Designing a minibinder for a leucine-responsive regulatory protein

The target is the leucine-responsive regulatory protein from Burkholderiales.

Target sequence: MKWLETQGYIRGYRAEIDRRKIGLGVLAFVRVDAERNTAAATRALEEAIRRIPQVIACHYISGSGTFELQVMTTDLDAFSALALETLLNLPNFKDLHTSFSLGEVKAGAALPLQHLERAGRH

Starting binder sequence: MSEEEITEIADRLAELFTKRLDRMGVDFEAKATPDDEEGYVKELDFTFTKDGKEKKLHIEINDAQ

Folding the sequences together gives this model.
Amino acid sequence: MKWLETQGYIRGYRAEIDRRKIGLGVLAFVRVDAERNTAAATRALEEAIRRIPQVIACHYISGSGTFELQVMTTDLDAFSALALETLLNLPNFKDLHTSFSLGEVKAGAALPLQHLERAGRH
Amino acid sequence: MSEEEITEIADRLAELFTKRLDRMGVDFEAKATPDDEEGYVKELDFTFTKDGKEKKLHIEINDAQ
Repeated sequence: MKWLETQGYIRGYRAEIDRRKIGLGVLAFVRVDAERNTAAATRALEEAIRRIPQVIACHYISGSGTFELQVMTTDLDAFSALALETLLNLPNFKDLHTSFSLGEVKAGAALPLQHLERAGRH
Repeated sequence: MSEEEITEIADRLAELFTKRLDRMGVDFEAKATPDDEEGYVKELDFTFTKDGKEKKLHIEINDAQ
């Protein structure tokens, strides 16, 4: 384990927390369509997203200027406030497309590591 | 999820977004799209103008099967 940490394979350790038990009852998948695709406009949007604590993950997905956000809030009222008071004020934002998680079939799964078994053989 | 639960979520979302948009003083159009077979609301769309630009909020309630 010490070698994996010093080589940067392991970035750290953290507990998996049941979000519902700590009152985070809403998980939403928000796609943010960017207005402009210039490097400066994209960086401004990225930096603004990084400052939003309720956004627990964000991916720049393939296609034209779309970011996929995972957003957690306590309830729908908190989500509506975040959407209209924070997300609408994102720089370079055009449209929001939101889907709510209605059920978590699989979450927090371990990384698949089977390909490393062959790599470890000499 | 039951039709009753989906309808309650859709009604709550429509109420929350409408009240907040009204409070912001924003002119907006709201559209609820029902499921063709079941009749319950599956999508909400809010279209409005902010800073001279048209913005859209699209919400899917029961479209991922």

All structures and binding outcomes here are computed predictions, not measurements.

How should M1Q/R20T/I59V rank against the starting design in predicted binding? Below it, with no reliable pose. The binder's M1 had touched target L102, and its I59 target F100. Its R20, in the helix, had formed salt bridges with target D77 and E85 and a hydrogen bond to S80. Threonine is too short and lacks the charge to replace it, a plausible cause, though three substitutions share the result.

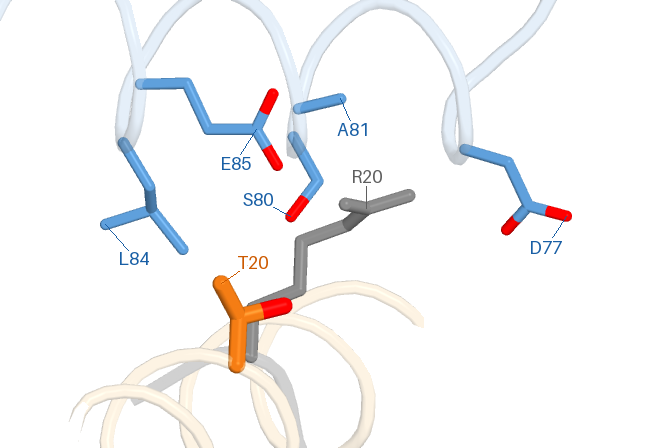
R20T near target D77, S80, A81, L84 and E85, with the old side chain gray, the new one orange and target residues blue. In every panel, a dashed line is a polar contact in that particular model; a bond that most other predictions lack is treated as absent in the text.

Should I expect L13F/M24I/E60L to boost binding? No, expect no real change. In the binder's helix, F13 keeps target F100 and trades L76 for F79 and S80, while I24 settles against target L84. On the third strand, L60 loses a hydrogen bond to target S99 but keeps its backbone pairing with T98. Gains and losses may cancel, and the starting design stays.

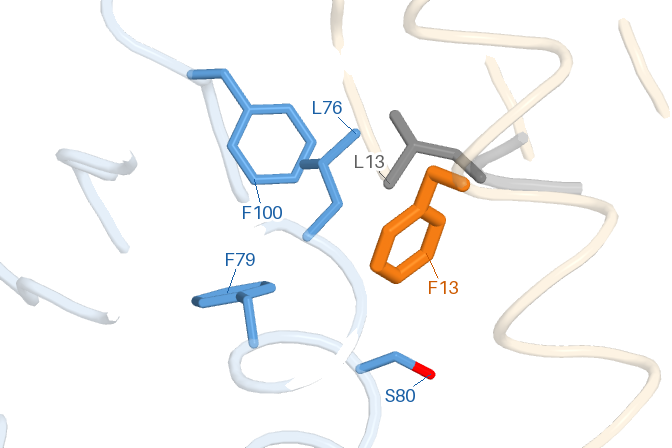
L13F near target L76, F79, S80 and F100.

Would L13R/L57E make the binder better? Probably not; it looks far worse, and no dependable pose emerges. The binder's L13 had rested on target L76 and F100, and its L57, in the third strand, on target L96. Burying charges against these greasy side chains is likely costly, though either substitution could be responsible.

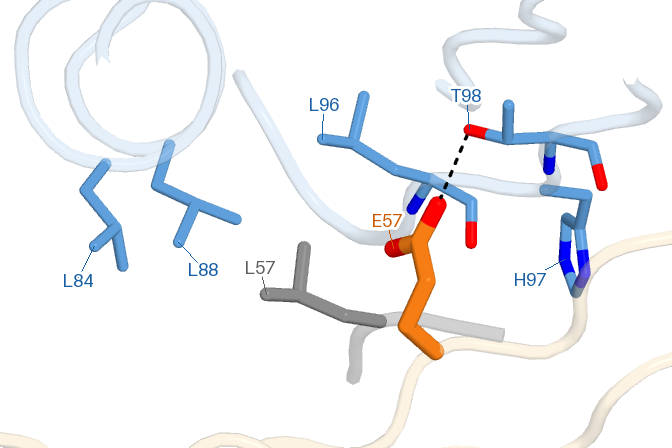
L57E near target L84, L88, L96, H97 and T98.

Where should E60V alone rank in predicted binding? Level with the starting design, which is retained. The binder's V60 still pairs with target T98 through the backbone but gives up the hydrogen bond to S99, suggesting that this bond contributes little.

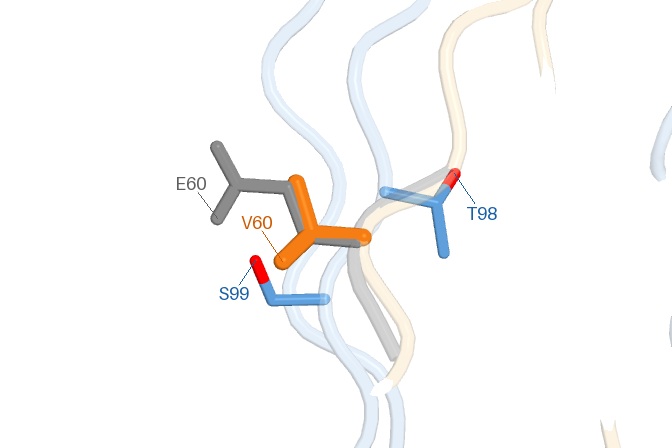
E60V near target T98 and S99.

Is L16R/E60W/I61T likely to boost binding? No, expect about the same, so it is not kept. The binder's R16 leaves target L76 and forms a salt bridge with D77, but the binder's R20 loses its own bridge to that aspartate, so the interaction seems merely to change hands. Binder W60 preserves the backbone pairing, and T61 gives up a faint touch on target L102.

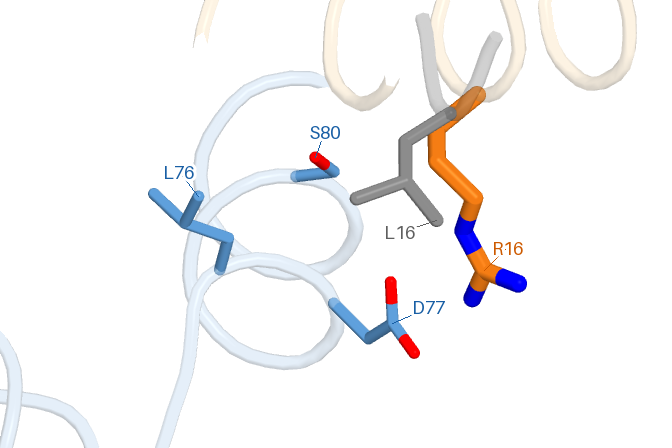
L16R near target L76, D77 and S80.

Would I59S improve the binder? Probably not; it looks unchanged and is set aside. This third-strand residue loses its packing on target F100 and only grazes T98, while the binder's I6 and I9 pick up target L102 and L76. A large hydrophobic side chain appears dispensable at 59, which makes I59V a less likely culprit in the first step.

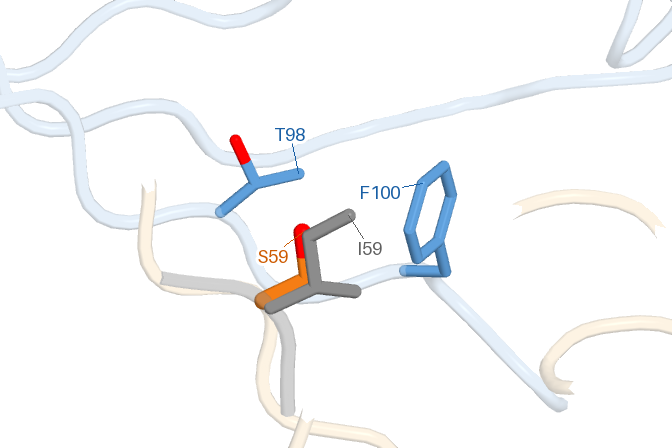
I59S near target T98 and F100.

How should L16Y/L57K rank against the best design so far? Far below it in predicted binding, without a credible pose. The binder's L16 had lain against target L76 and D77, and tyrosine may fit poorly there. But this is also the second large decline involving a charge at binder position 57, now of the opposite sign, which suggests that target L96 needs a nonpolar partner.

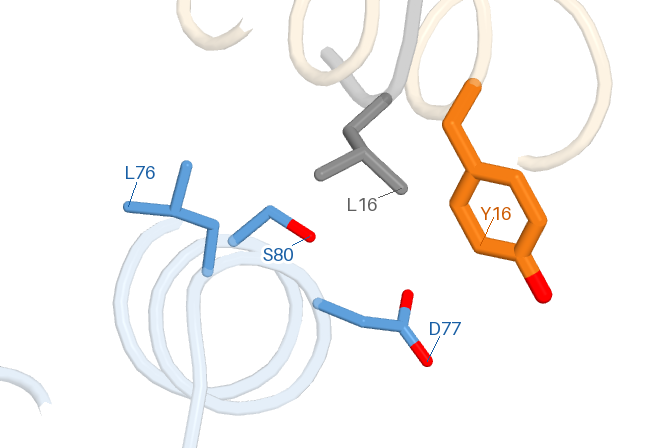
L16Y, laid onto the earlier design's pose, near target L76, D77 and S80.

Should I expect F17H/E29T/H58S to strengthen binding? Yes, a boost is likely, and this becomes the best design so far. In the helix, the binder's H17 gives up target F79 and A83, stays against S80 and L84, and adds a hydrogen bond to S80. Binder S58 keeps the strand pairing and adds hydrogen bonds to target H97 and the L96 backbone. T29 makes no lasting contact. Well-placed polar groups may explain the gain, but no single substitution can be credited.

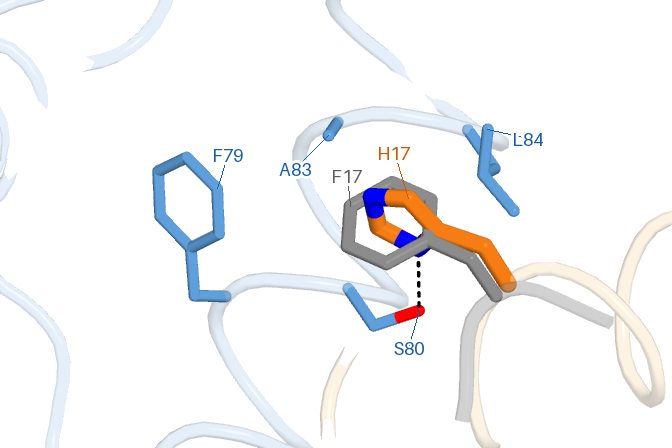
F17H near target F79, S80, A83 and L84.

Would E60V make this updated binder better? Probably, yes, and it is carried forward. The binder's E60 no longer has its hydrogen bond to target S99, so there is less to lose than before. Valine, well suited to strands, keeps the backbone pairing and now nestles against target T98 and S99. Binder L13 also shifts from target L76 to F79 and S80. A substitution's value evidently can depend on the rest of the design.

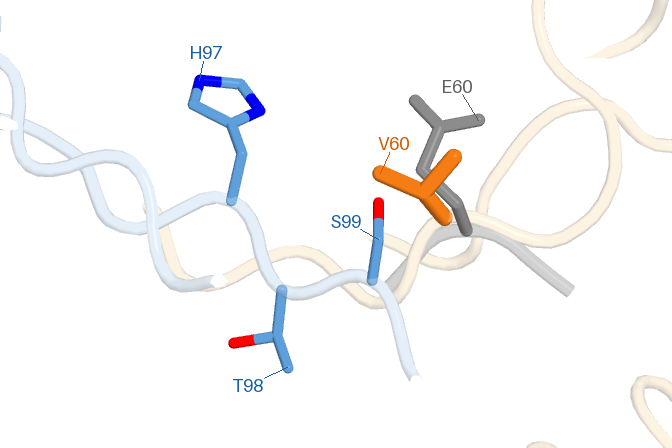
E60V near target H97, T98 and S99.

Where should I9F rank in predicted binding? Below the best design so far. The binder's F9 touches target L76 and F100, just as isoleucine did. Along the same helix, however, E5 loses target L102, and L13 loses target F79 and S80. The larger ring may nudge the helix out of its seat.

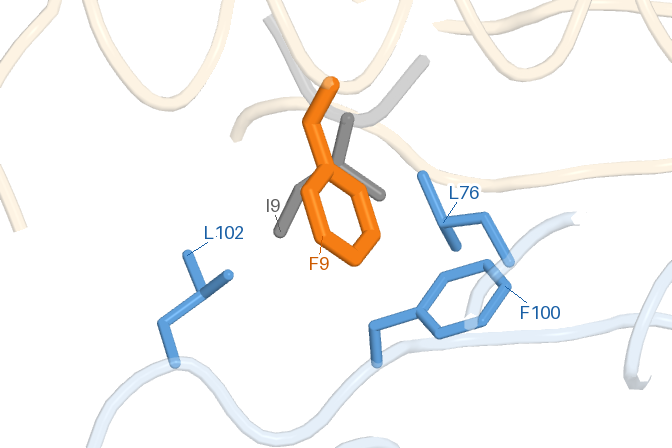
I9F near target L76, F100 and L102.

Is K55S likely to boost binding? No, expect a decline. The binder's K55, in the third strand, had formed a salt bridge with target E35, hydrogen-bonded to the F93 backbone and lain along F93 and K94. Serine offers only a hydrogen bond to the target's K94 backbone, and is probably too short to cover this patch.

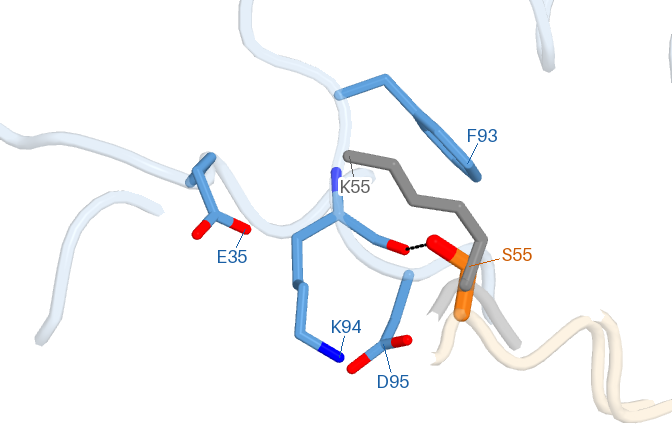
K55S near target E35, F93, K94 and D95.

Would L13K/K56P/V60A make the binder better? Probably not; it looks far worse, with no trustworthy pose. Lysine brings a charge to where the binder's L13 met target F79, S80 and F100. Proline lacks the backbone hydrogen that helps binder K56 pair with the target strand around K94 to L96. Alanine has less bulk to lay on target T98 and S99. Any of these could contribute.

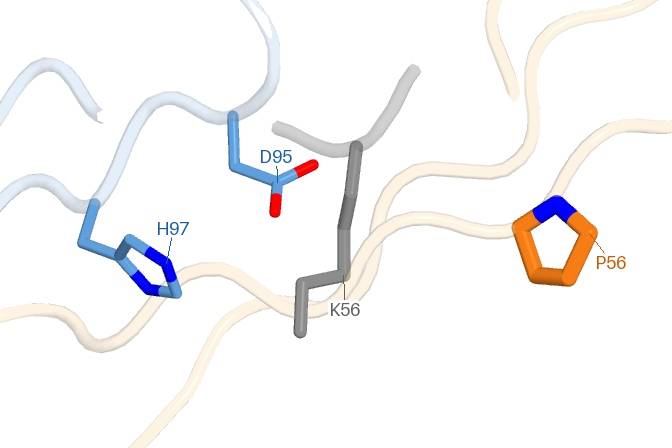
K56P, laid onto the earlier design's pose, near target D95 and H97.

How should R12E/E37G rank in predicted binding? Above the best design so far, which it replaces. The binder's E12 leans on target L76 as arginine did, and its loop position 37 has no lasting target contact before or after. Binder L57 loses its touch on target L88. These contacts do not explain the gain.

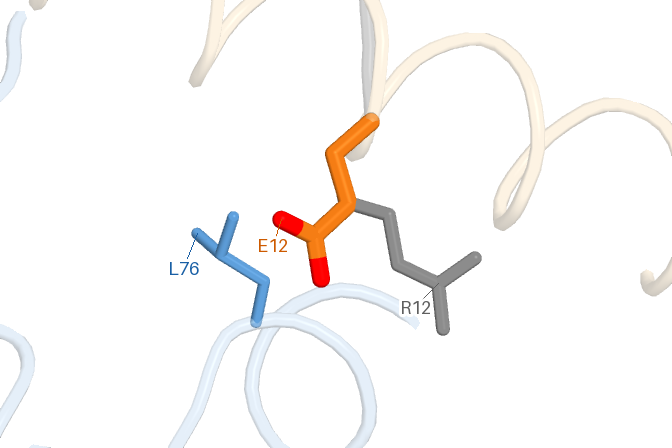
R12E near target L76.

Should I expect T7R/D22K/K55H to boost binding? Yes, a boost is likely, and all three are kept. Binder helix positions 7 and 22 stay clear of the target. The binder's H55 lays its ring against target L88 and F93, and its hydrogen bond moves from the F93 backbone to that of K94. Binder E54 gains a backbone hydrogen bond to target K94 too. Histidine may secure this end of the strand, though it is not tested alone.

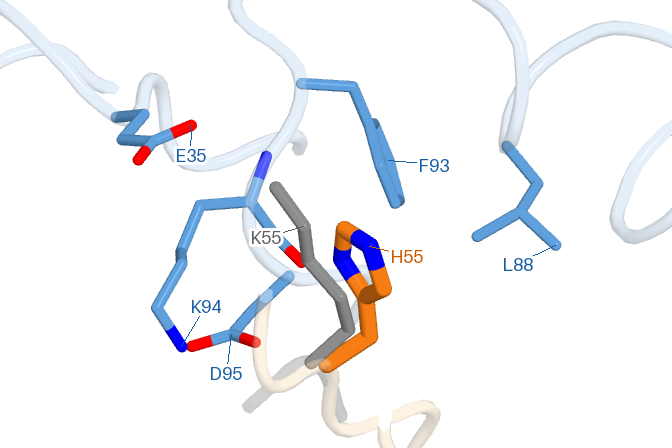
K55H near target E35, L88, F93, K94 and D95.

Would I6M/R20Y/H55S improve the binder? Probably not; it looks worse. The binder's M6 keeps target L102 but loses F100. Its Y20 covers much of arginine's patch and hydrogen-bonds to target D77, but cannot form the salt bridges with D77 and E85. Its S55 lets go of target L88 and F93. Serine there already lowered the prediction on its own, so tyrosine's share is uncertain.

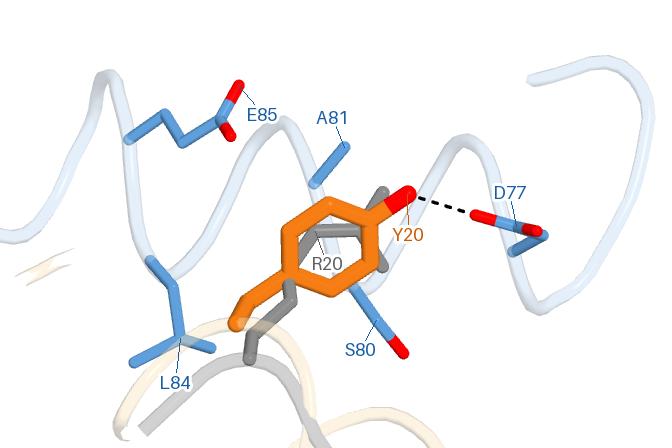
R20Y near target D77, S80, A81, L84 and E85.

Where should E12S/L13K rank in predicted binding? Far below the best design so far. The binder's S12 no longer reaches target L76, and K13 retains only F100, losing F79 and S80. Further along the helix, I6 and I9 lose contacts too. Every variant with a charge at binder position 13 has fared much worse, always alongside other substitutions, whereas phenylalanine was tolerated. The site probably needs a hydrophobic residue.

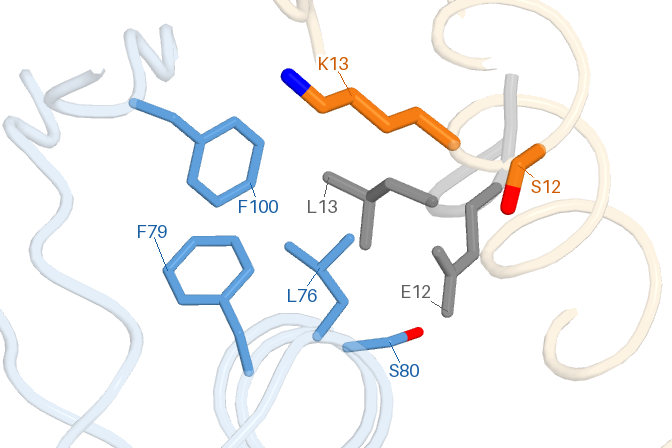
L13K and E12S near target L76, F79, S80 and F100.

Is D11Y/V41T/F48V likely to boost binding? No, expect little change, and it is not adopted. Binder positions 11 and 41 have no steady contact with the target. In the second strand, V48 only brushes target L88, where phenylalanine had packed. The ring may be expendable because the binder's K50 and H55 also reach that leucine.

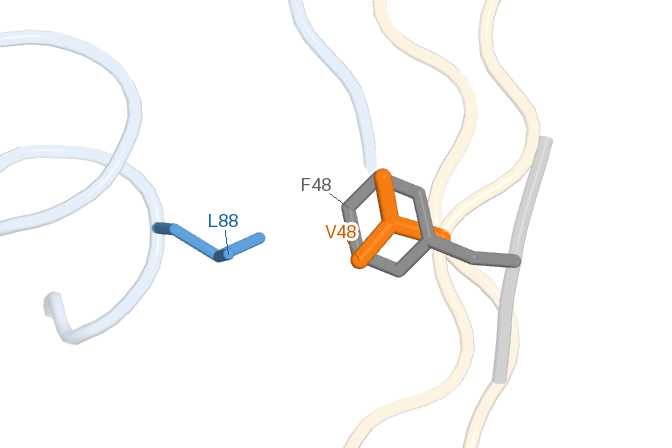
F48V near target L88.

Would H55M/K56Y/S58I make the binder better? Probably not; it looks far worse. The binder's M55 keeps target F93 but loses L88 and the hydrogen bond to K94. Its Y56 drops a backbone hydrogen bond to target D95, and its E54 drops the one to K94. Binder I58 makes the same contacts as serine. This end of the strand seems to loosen, though the cause cannot be pinned on one substitution.

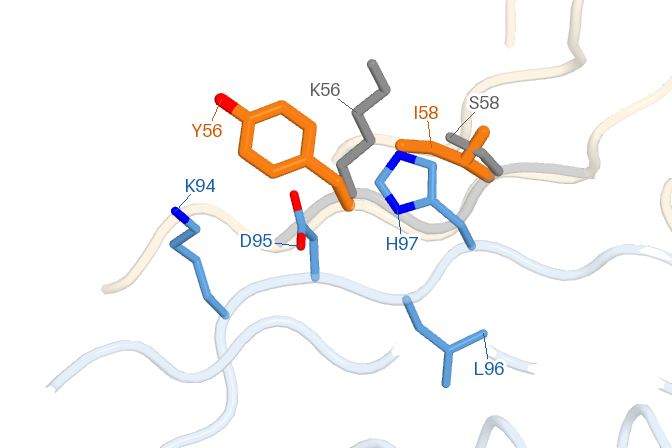
K56Y and S58I near target K94, D95, L96 and H97.

How should M24I/K50R/L57E rank in predicted binding? Far below the best design so far, with no convincing pose. The binder's M24 had skimmed target L84 and L88, and its K50 had rested on L88. M24I appeared earlier in a neutral step, and K50R preserves the charge. The likeliest cause is L57E, which again puts a charge where leucine met a hydrophobic surface, here target L84 and L96.

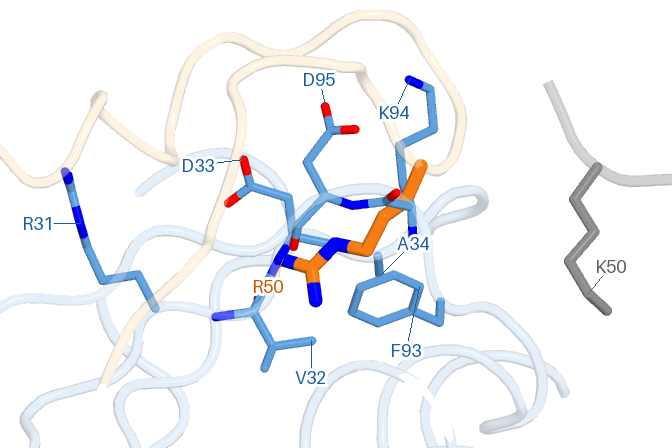
K50R, laid onto the earlier design's pose, near target R31 to A34 and F93 to D95.

The best design overall carries T7R/R12E/F17H/D22K/E29T/E37G/K55H/H58S/E60V. It is predicted to bind far better than the starting design, with a confidently modelled interface.

Final binder sequence: MSEEEIREIADELAELHTKRLKRMGVDFTAKATPDDGEGYVKELDFTFTKDGKEHKLSIVINDAQ

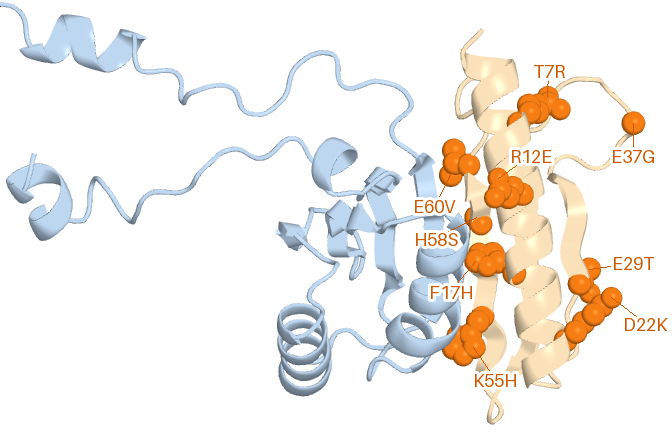
The final complex, with the target pale blue, the binder pale orange and side chains that differ from the start as orange spheres.

What does this target want from a binder? The predictions favor a helix lying across the target's helical face, beside a strand that pairs with target K94 to T98. On the binder's helix, they favor hydrophobic residues at 6, 9 and 13 to cover target L76, F79, F100 and L102, with isoleucine preferred to phenylalanine at 9. The best design also has histidine at 17 to hydrogen-bond with target S80, and arginine at 20 to bridge target D77 and E85.

On the binder's strand, the predictions favor leucine at 57 against target L84 and L96, and a side chain at 55 that both covers target F93 and hydrogen-bonds to the nearby backbone, as histidine and lysine do. Backbone pairing at binder positions 56, 58 and 60 is best left intact, with lysine, serine and valine the favored combination. Binder positions 48 and 59 appear to tolerate smaller residues.

The predictions argue against charges at binder positions 13 and 57, serine at 55 and proline in the pairing strand, and more tentatively against losing the arginine at 20. Of these warnings, only the one about serine at 55 rests on a substitution tested alone.